# Nanobody mutations at the interface with zebrafish LYR motif-containing protein 9

The target was LYR motif-containing protein 9 from Danio rerio, or possibly one domain of it. The modelled site covered helices rich in arginine and leucine, neighbouring loops and a lysine-rich C-terminal tail.

Target sequence: MSPVAGAKFVRTPLQLYRYLLRCCRLLPSEAMQKHYQHAIRQSYNSHVDEDDPQRIQMIIQRAISDADWILNKYTKKK

Starting nanobody (VHH): QLQLVESGGGLVQAGGSMRLSCAASGFSSDDPMGWHRQAPGKQRELVAKILEEVTLYDDSVKGRFTISRDNTKNTVYLQMNSLKVEDTAVYYCAALVVRGLDLYDYWGQGTQVTVSS

The two are predicted to dock like this:
């Protein structure tokens, strides 16, 4: 389960990367935010040519799951 | 167009309580928001952040401050309890807007909080 409800509305690669960039703001330090922002942009660039719908959805779900794990480590849901 | 306006600051005795408000005109409910503060002679520091129901607090305010958001009023709050003289600072509301892959930070003008002993 995602700690950020906006994950339910992620359907496209651009929506995924915007969601991930917003989640980065919740990370505790500026250095950590910059680290993950860079990684997110690199991931977007490496997948920009993917057009298989099933593979796109698998990439999206895995990225959301990874983001949930990171956020649960560093934030509190209230 | 996009504007952050803080209110609710003032003078309060140590041990007291105060609630700050940030009117977030033009911002979306999924825009991350937060509060920072800057005491005289110090760098601006994080106080609290919120995205939907997820929050993060600086260790110095945990258990005393609560950030919340009312999406029907498009307003973010900071409830400050058990105030200390060390909490004296200008408090700033902040928001992040993501357009495409570009990040835009917005800041309010600040509201003064003064805690007297």
């Amino acid at each position: 389960m995602s700690p950020v409800a906006g994950a339910k509305f992620v359907r496209t690669p651009l929506q995924l990367y915007r969601y991930l960039l917003r989640c980065c703001r919740l990370l505790p330090s500026e250095a950590m935010q910059k680290h993950y922002q860079h990684a997110i942009r690199q991931s977007y660039n490496s997948h920009v040519d993917e057009d298989d719908p099933q593979r796109i959805q698998m990439i999206i779900q895995r990225a959301i799951s990874d983001a949930d794990w990171i956020l649960n480590k560093y934030t509190k849901k209230k | 167009q996009l504007q952050l306006v803080e209110s609710g600051g003032g003078l309060v005795q140590a041990g007291g309580s105060m609630r700050l408000s940030c009117a977030a005109s033009g911002f979306s409910s999924d825009d991350p928001m937060g509060w920072h503060r800057q005491a005289p002679g110090k760098q601006r520091e994080l106080v609290a952040k919120i995205l939907e129901e997820v929050t993060l607090y600086d260790d110095s305010v945990k258990g005393r401050f609560t950030i919340s958001r009312d999406n029907t009023k498009n307003t973010v709050y900071l409830q400050m309890n058990s105030l200390k003289v060390e909490d004296t600072a200008v408090y700033y509301c902040a928001a992040l807007v993501v357009r495409g892959l570009d990040l835009y930070d917005y800041w309010g003008q600040g509201t003064q909080v003064t805690v007297s002993s």

All structures and binding effects here were computed, and none was measured in an experiment. Each candidate was made from the running best and compared with it. Numbering is sequential along each chain and follows no antibody scheme.

## CDR2 and the target's tail

The first candidate carried V54F in CDR2, which was predicted to be beneficial. The starting nanobody could not be placed reliably on the target, whereas the mutant laid F54 against target L71, T75 and K77. The ring plausibly covered nonpolar parts of these side chains. This became the running best.

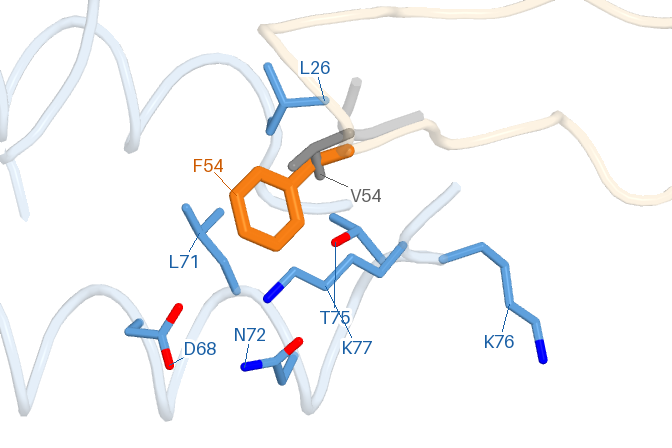
V54F near target L71, T75 and K77, with the old side chain gray, the new one orange and target residues blue. Each close-up shows one of several predicted models, with close polar atoms joined by dashes; the text follows the consensus of the predictions, so the two can differ.

Together, S29D, T55E and L56V were predicted to be neutral and were not kept. Binder position 29 made no lasting contact in either form. E55 preserved threonine's backbone hydrogen bond with target K76 and added a salt bridge to K78, while V56 stayed on target L26 but traded P28 for T75. Gains and losses may have cancelled.

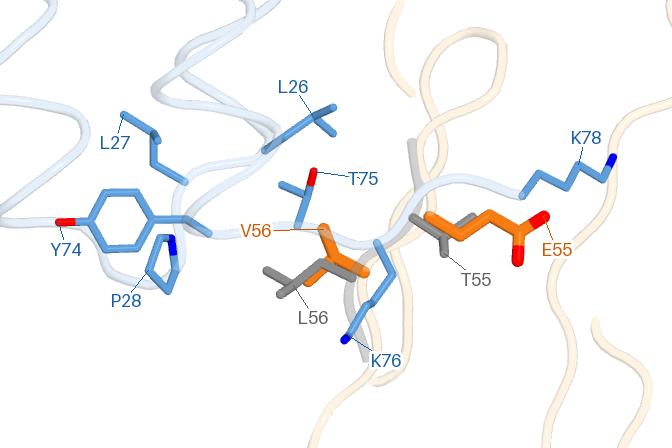
T55E and L56V beside target L26, P28, T75, K76 and K78.

T55N was also neutral in the prediction. Asparagine lost the packing against target K78 but held the backbone bond with K76, suggesting that this main-chain pairing did not require threonine.

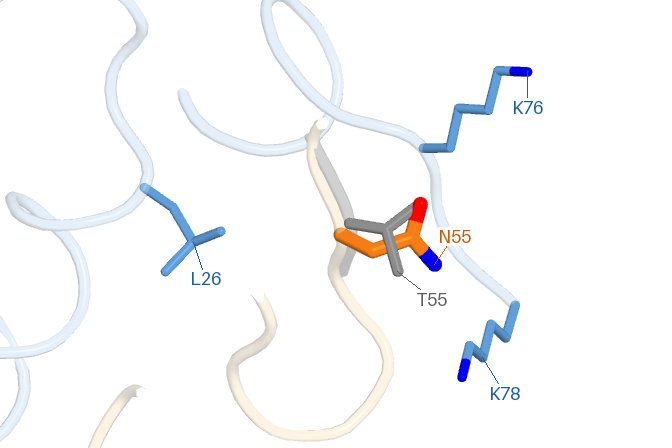
T55N with target L26, K76 and K78.

## CDR1, CDR2 and the surface around target R22 and L26

The combination of D30M, P32E and L51M was predicted to be strongly deleterious. In the running best, all three original residues lay against target R22, with P32 also reaching target R25 and L51 reaching target C23 and L26. The mutant had no dependable binding mode. A close fit to the helix may have been disturbed, but no single mutation could be blamed.

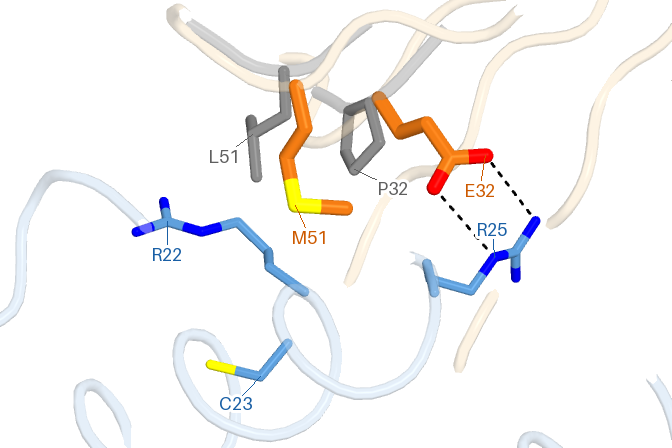
L51M and P32E near target R22, C23 and R25, with the old binder overlaid on the new pose.

L56I alone had a deleterious predicted effect. Leucine had rested on target L26 and P28, and with its isomer the placement became uncertain. Side-chain shape probably mattered, although branching near the backbone was not a sufficient explanation, since valine had been tolerated in combination.

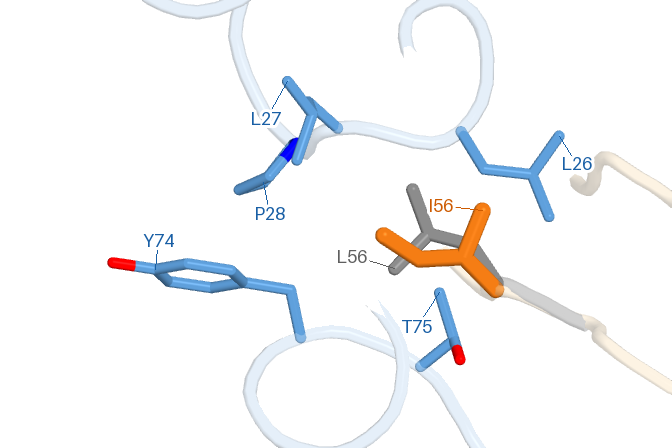
L56I among target L26, P28, Y74 and T75.

On its own, S29D was predicted to be neutral. Neither serine nor aspartate at this CDR1 position engaged the target steadily, so the added charge apparently found no partner.

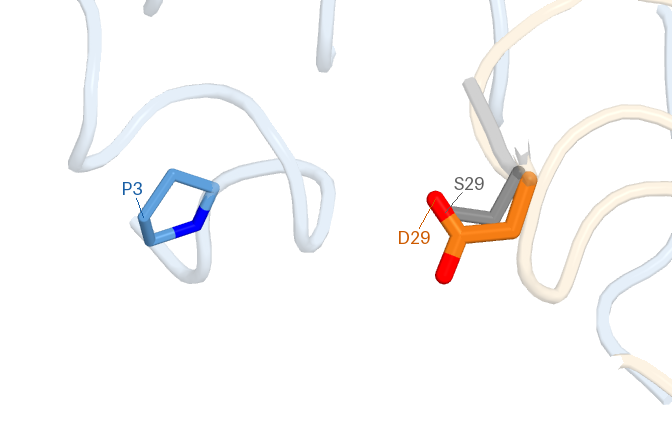
S29D and target P3.

The next candidate, F54A, was likewise predicted to be neutral, and F54 stayed. Alanine only grazed target P3, L26, T75 and K76, and binder E53 lost its backbone bond with target K78. The contacts did not explain why this cost so little, but the earlier gain over valine could not simply be attributed to aromatic packing.

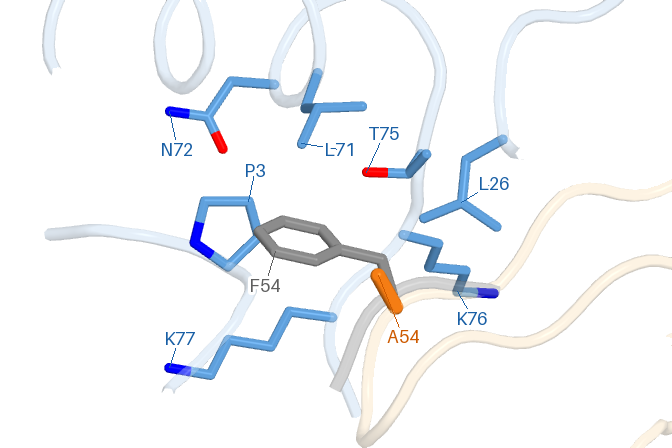
F54A with target P3, L26, L71 and T75 to K77.

## The tail and the helical face around target R25

T55E and L56V, joined by L96Y in CDR3, were predicted to be deleterious, though with some doubt. E55 formed salt bridges with target K76 and K78, V56 touched target L26, P28 and T75, and Y96 lay on target R25 as leucine had. However, binder P32 lost contact with R25, and binder E53 with target K77. Comparison with the earlier T55E and L56V candidate hinted at crowding by tyrosine, without isolating it.

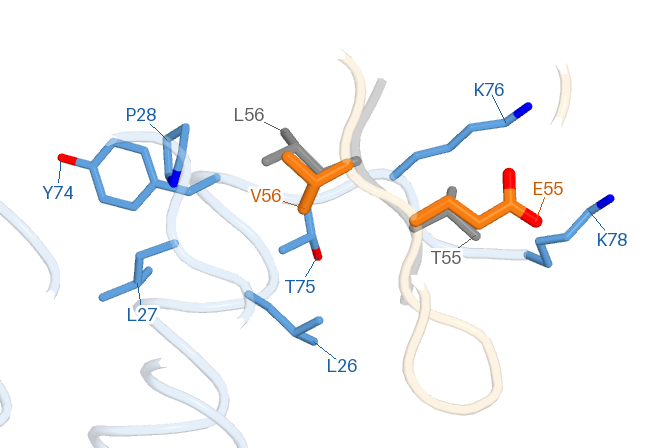
T55E and L56V near target L26, P28, T75, K76 and K78.

A strongly deleterious effect was predicted for D30W, E53W and T55K together. D30 had touched target R22, while E53 and T55 had paired with the backbone of target K78 and K76. No reliable complex remained. Removing two acids and adding a lysine probably suited this basic surface poorly, and two tryptophans may have been hard to accommodate.

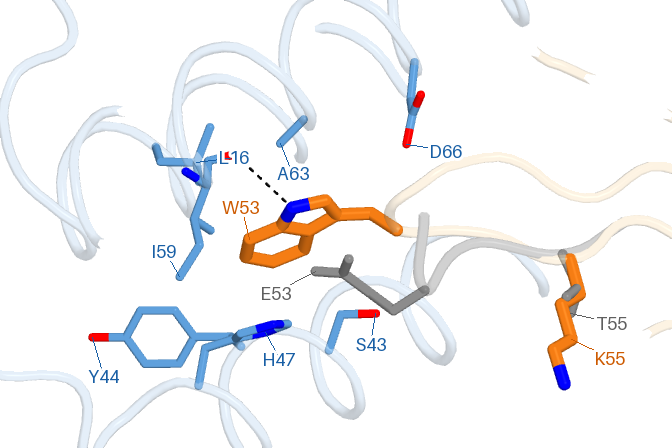
E53W and T55K with target L16, Y44, H47 and D66, the old binder superimposed on the new pose.

E53W with L96Y and L103Y was also predicted to be strongly deleterious. The original residues had contacted three areas of the target: E53 the tail, L96 the side of R25, and L103 both L21 and Q37. The mutant could not be positioned with confidence. Added aromatic bulk was a possible cause at any of the three.

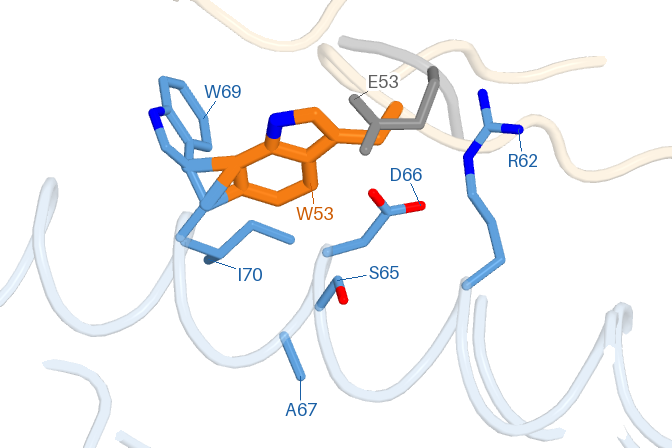
E53W with target R62, D66, W69 and I70, the old binder overlaid on the new pose.

For S29V, L56Y and L96E, the prediction was again strongly deleterious. Binder S29 had no steady contact to lose, but L56 had covered target L26 and P28, and L96 had met target R25. Replacing both leucines with more polar residues may have spoiled that packing, although the resulting pose was too uncertain to tell.

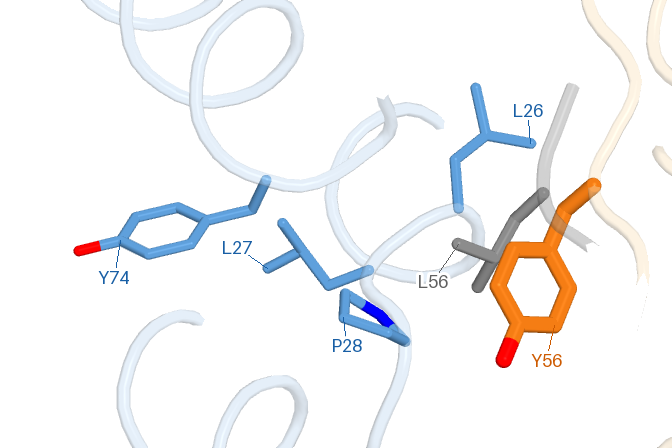
L56Y beside target L26, L27, P28 and Y74.

P32V was predicted to be neutral. Valine kept proline's contact with target R22 and exchanged R25 for L26, suggesting that another compact nonpolar residue could serve here. The running best still carried only V54F.

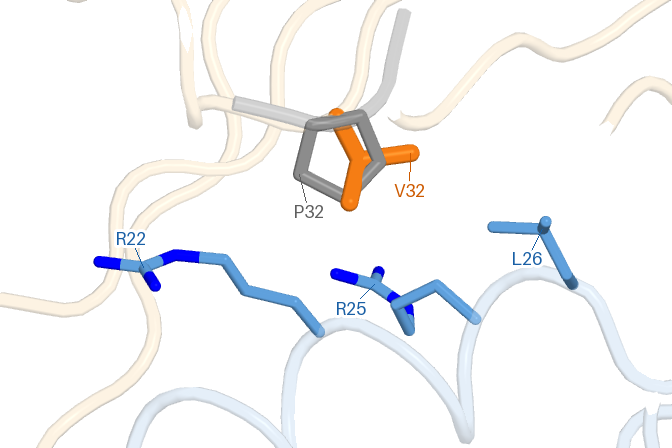
P32V with target R22, R25 and L26.

## CDR2 from target R22 to the tail, and CDR3 at target Y44

K49N, E53D and L56F were jointly predicted to be beneficial, and all three entered the running best. N49 kept lysine's hydrogen bond to the backbone of target R25 and packed against that residue, giving up target L26 and L27. D53 retained glutamate's contacts with target K77 and K78. F56 sat on target P28, while binder F54 gained target L26 and left L71. Removing a positive charge near R25 or rearranging the nonpolar packing could have helped, but their contributions were not separated.

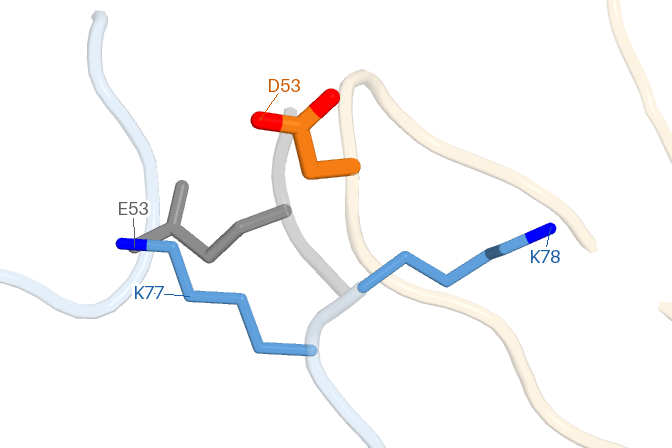
E53D alongside target K77 and K78.

In CDR3, L101W was predicted to be deleterious. Leucine had nestled against target L14, L21 and Y44, with a backbone hydrogen bond to R41. Tryptophan kept that bond and added packing on target Y17 and R41, but lost L14, and several CDR2 contacts disappeared. The larger ring may have shifted the nanobody at a cost elsewhere.

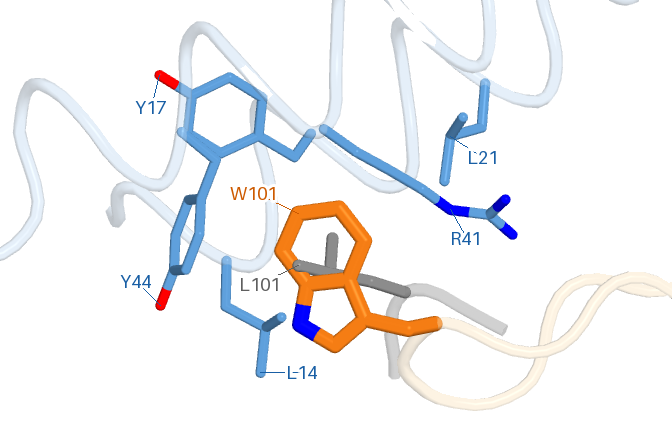
L101W among target L14, Y17, L21, R41 and Y44.

T55E, now tried alone, was predicted to be beneficial and was carried forward. Glutamate maintained the backbone bond with target K76 and added packing against K78, while binder F56 gained target L26. An acid plausibly suited the lysine-rich tail, although E55 showed no salt bridge in this model. Its earlier appearances had brought no gain, so the benefit seemed to depend on the surrounding residues.

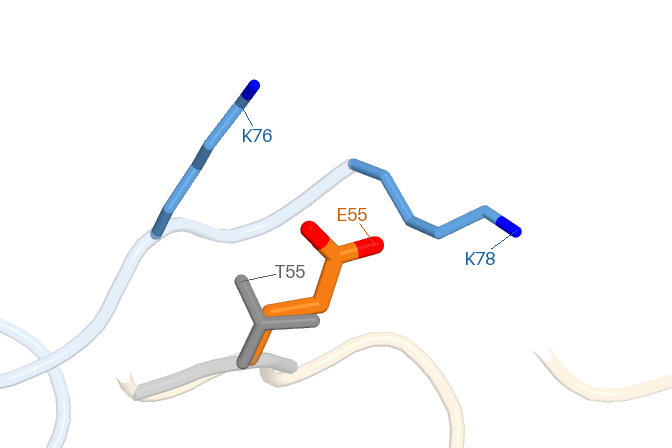
T55E with target K76 and K78.

The prediction for L51I was strongly deleterious. Leucine had fitted against target R22, C23 and L26, and isoleucine left no trustworthy pose. Since the two are alike in size and hydrophobicity, this spot probably depended on leucine's shape.

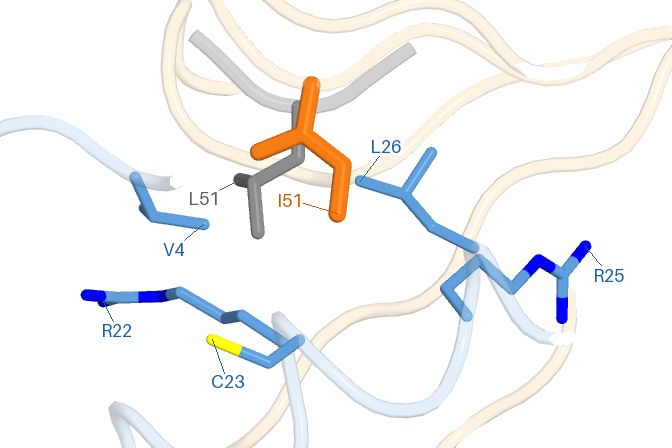
L51I near target V4, R22, C23, R25 and L26.

Combining P32V, E55K and L96Y was predicted to be strongly deleterious as well. P32 and L96 had both touched target R25, and E55 had lain along target K76 and K78. The mutant's placement was unresolved. Charge reversal beside these lysines and extra bulk at R25 were both plausible causes, while P32V had been neutral in an earlier background.

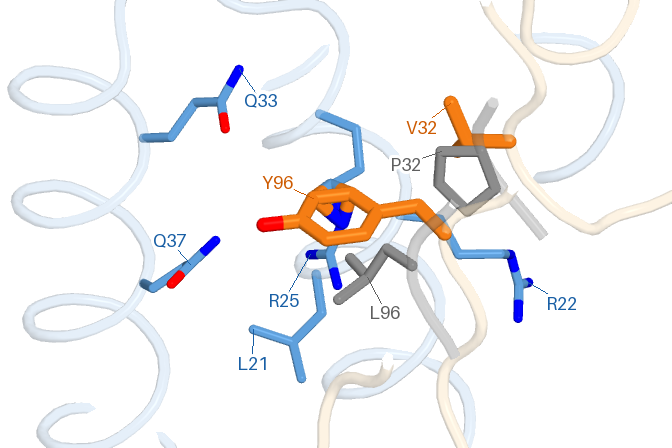
L96Y and P32V with target L21, R22, R25, Q33 and Q37.

L101D was predicted to be deleterious. Aspartate kept the backbone bond to target R41 and gained another to Y17, against which it also packed, but lost leucine's contacts with target L14 and Y44. A short, charged side chain probably covered this nonpolar patch poorly, despite the nearby arginine.

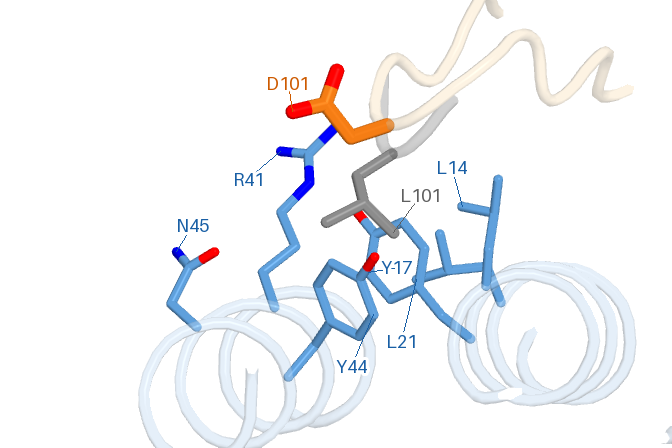
L101D among target L14, Y17, L21, R41 and Y44.

## The whole interface

The best design overall carried K49N, E53D, V54F, T55E and L56F. Together these were predicted to be strongly beneficial relative to the start, and the interface was modelled with moderate confidence.

Final sequence: QLQLVESGGGLVQAGGSMRLSCAASGFSSDDPMGWHRQAPGKQRELVANILEDFEFYDDSVKGRFTISRDNTKNTVYLQMNSLKVEDTAVYYCAALVVRGLDLYDYWGQGTQVTVSS

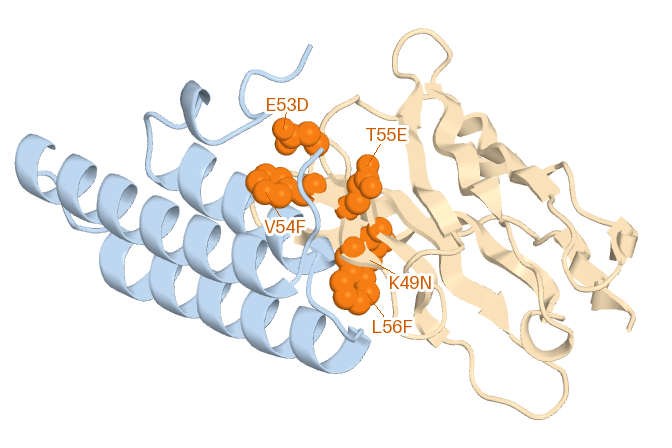
The final complex, with the target pale blue, the binder pale orange and side chains that differ from the start as orange spheres.

The predictions favored a CDR2 that paired its backbone with target K76 and K78, with acids at binder positions 53 and 55. Next to it, binder F54 and F56 covered target L26 and P28, although alanine had been tolerated at 54, and N49, D53 and F56 were supported only as a group. Leucine was preferred at binder 51, against target R22, C23 and L26, and at binder 101, against target L14 and Y44. Proline or valine served at binder 32. Other modelled contacts went untested, including binder H36 and R44 with target E30, and binder D105 with target R25 and K34.

The predictions disfavored isoleucine at binder 51 or 56, and tryptophan or aspartate at 101. Tryptophan at 53, lysine at 55 and tyrosine at 96 appeared only in unfavorable combinations, so the case against each was less direct. Overall, the models favored acidic residues along the basic tail and closely fitting nonpolar side chains on the helices.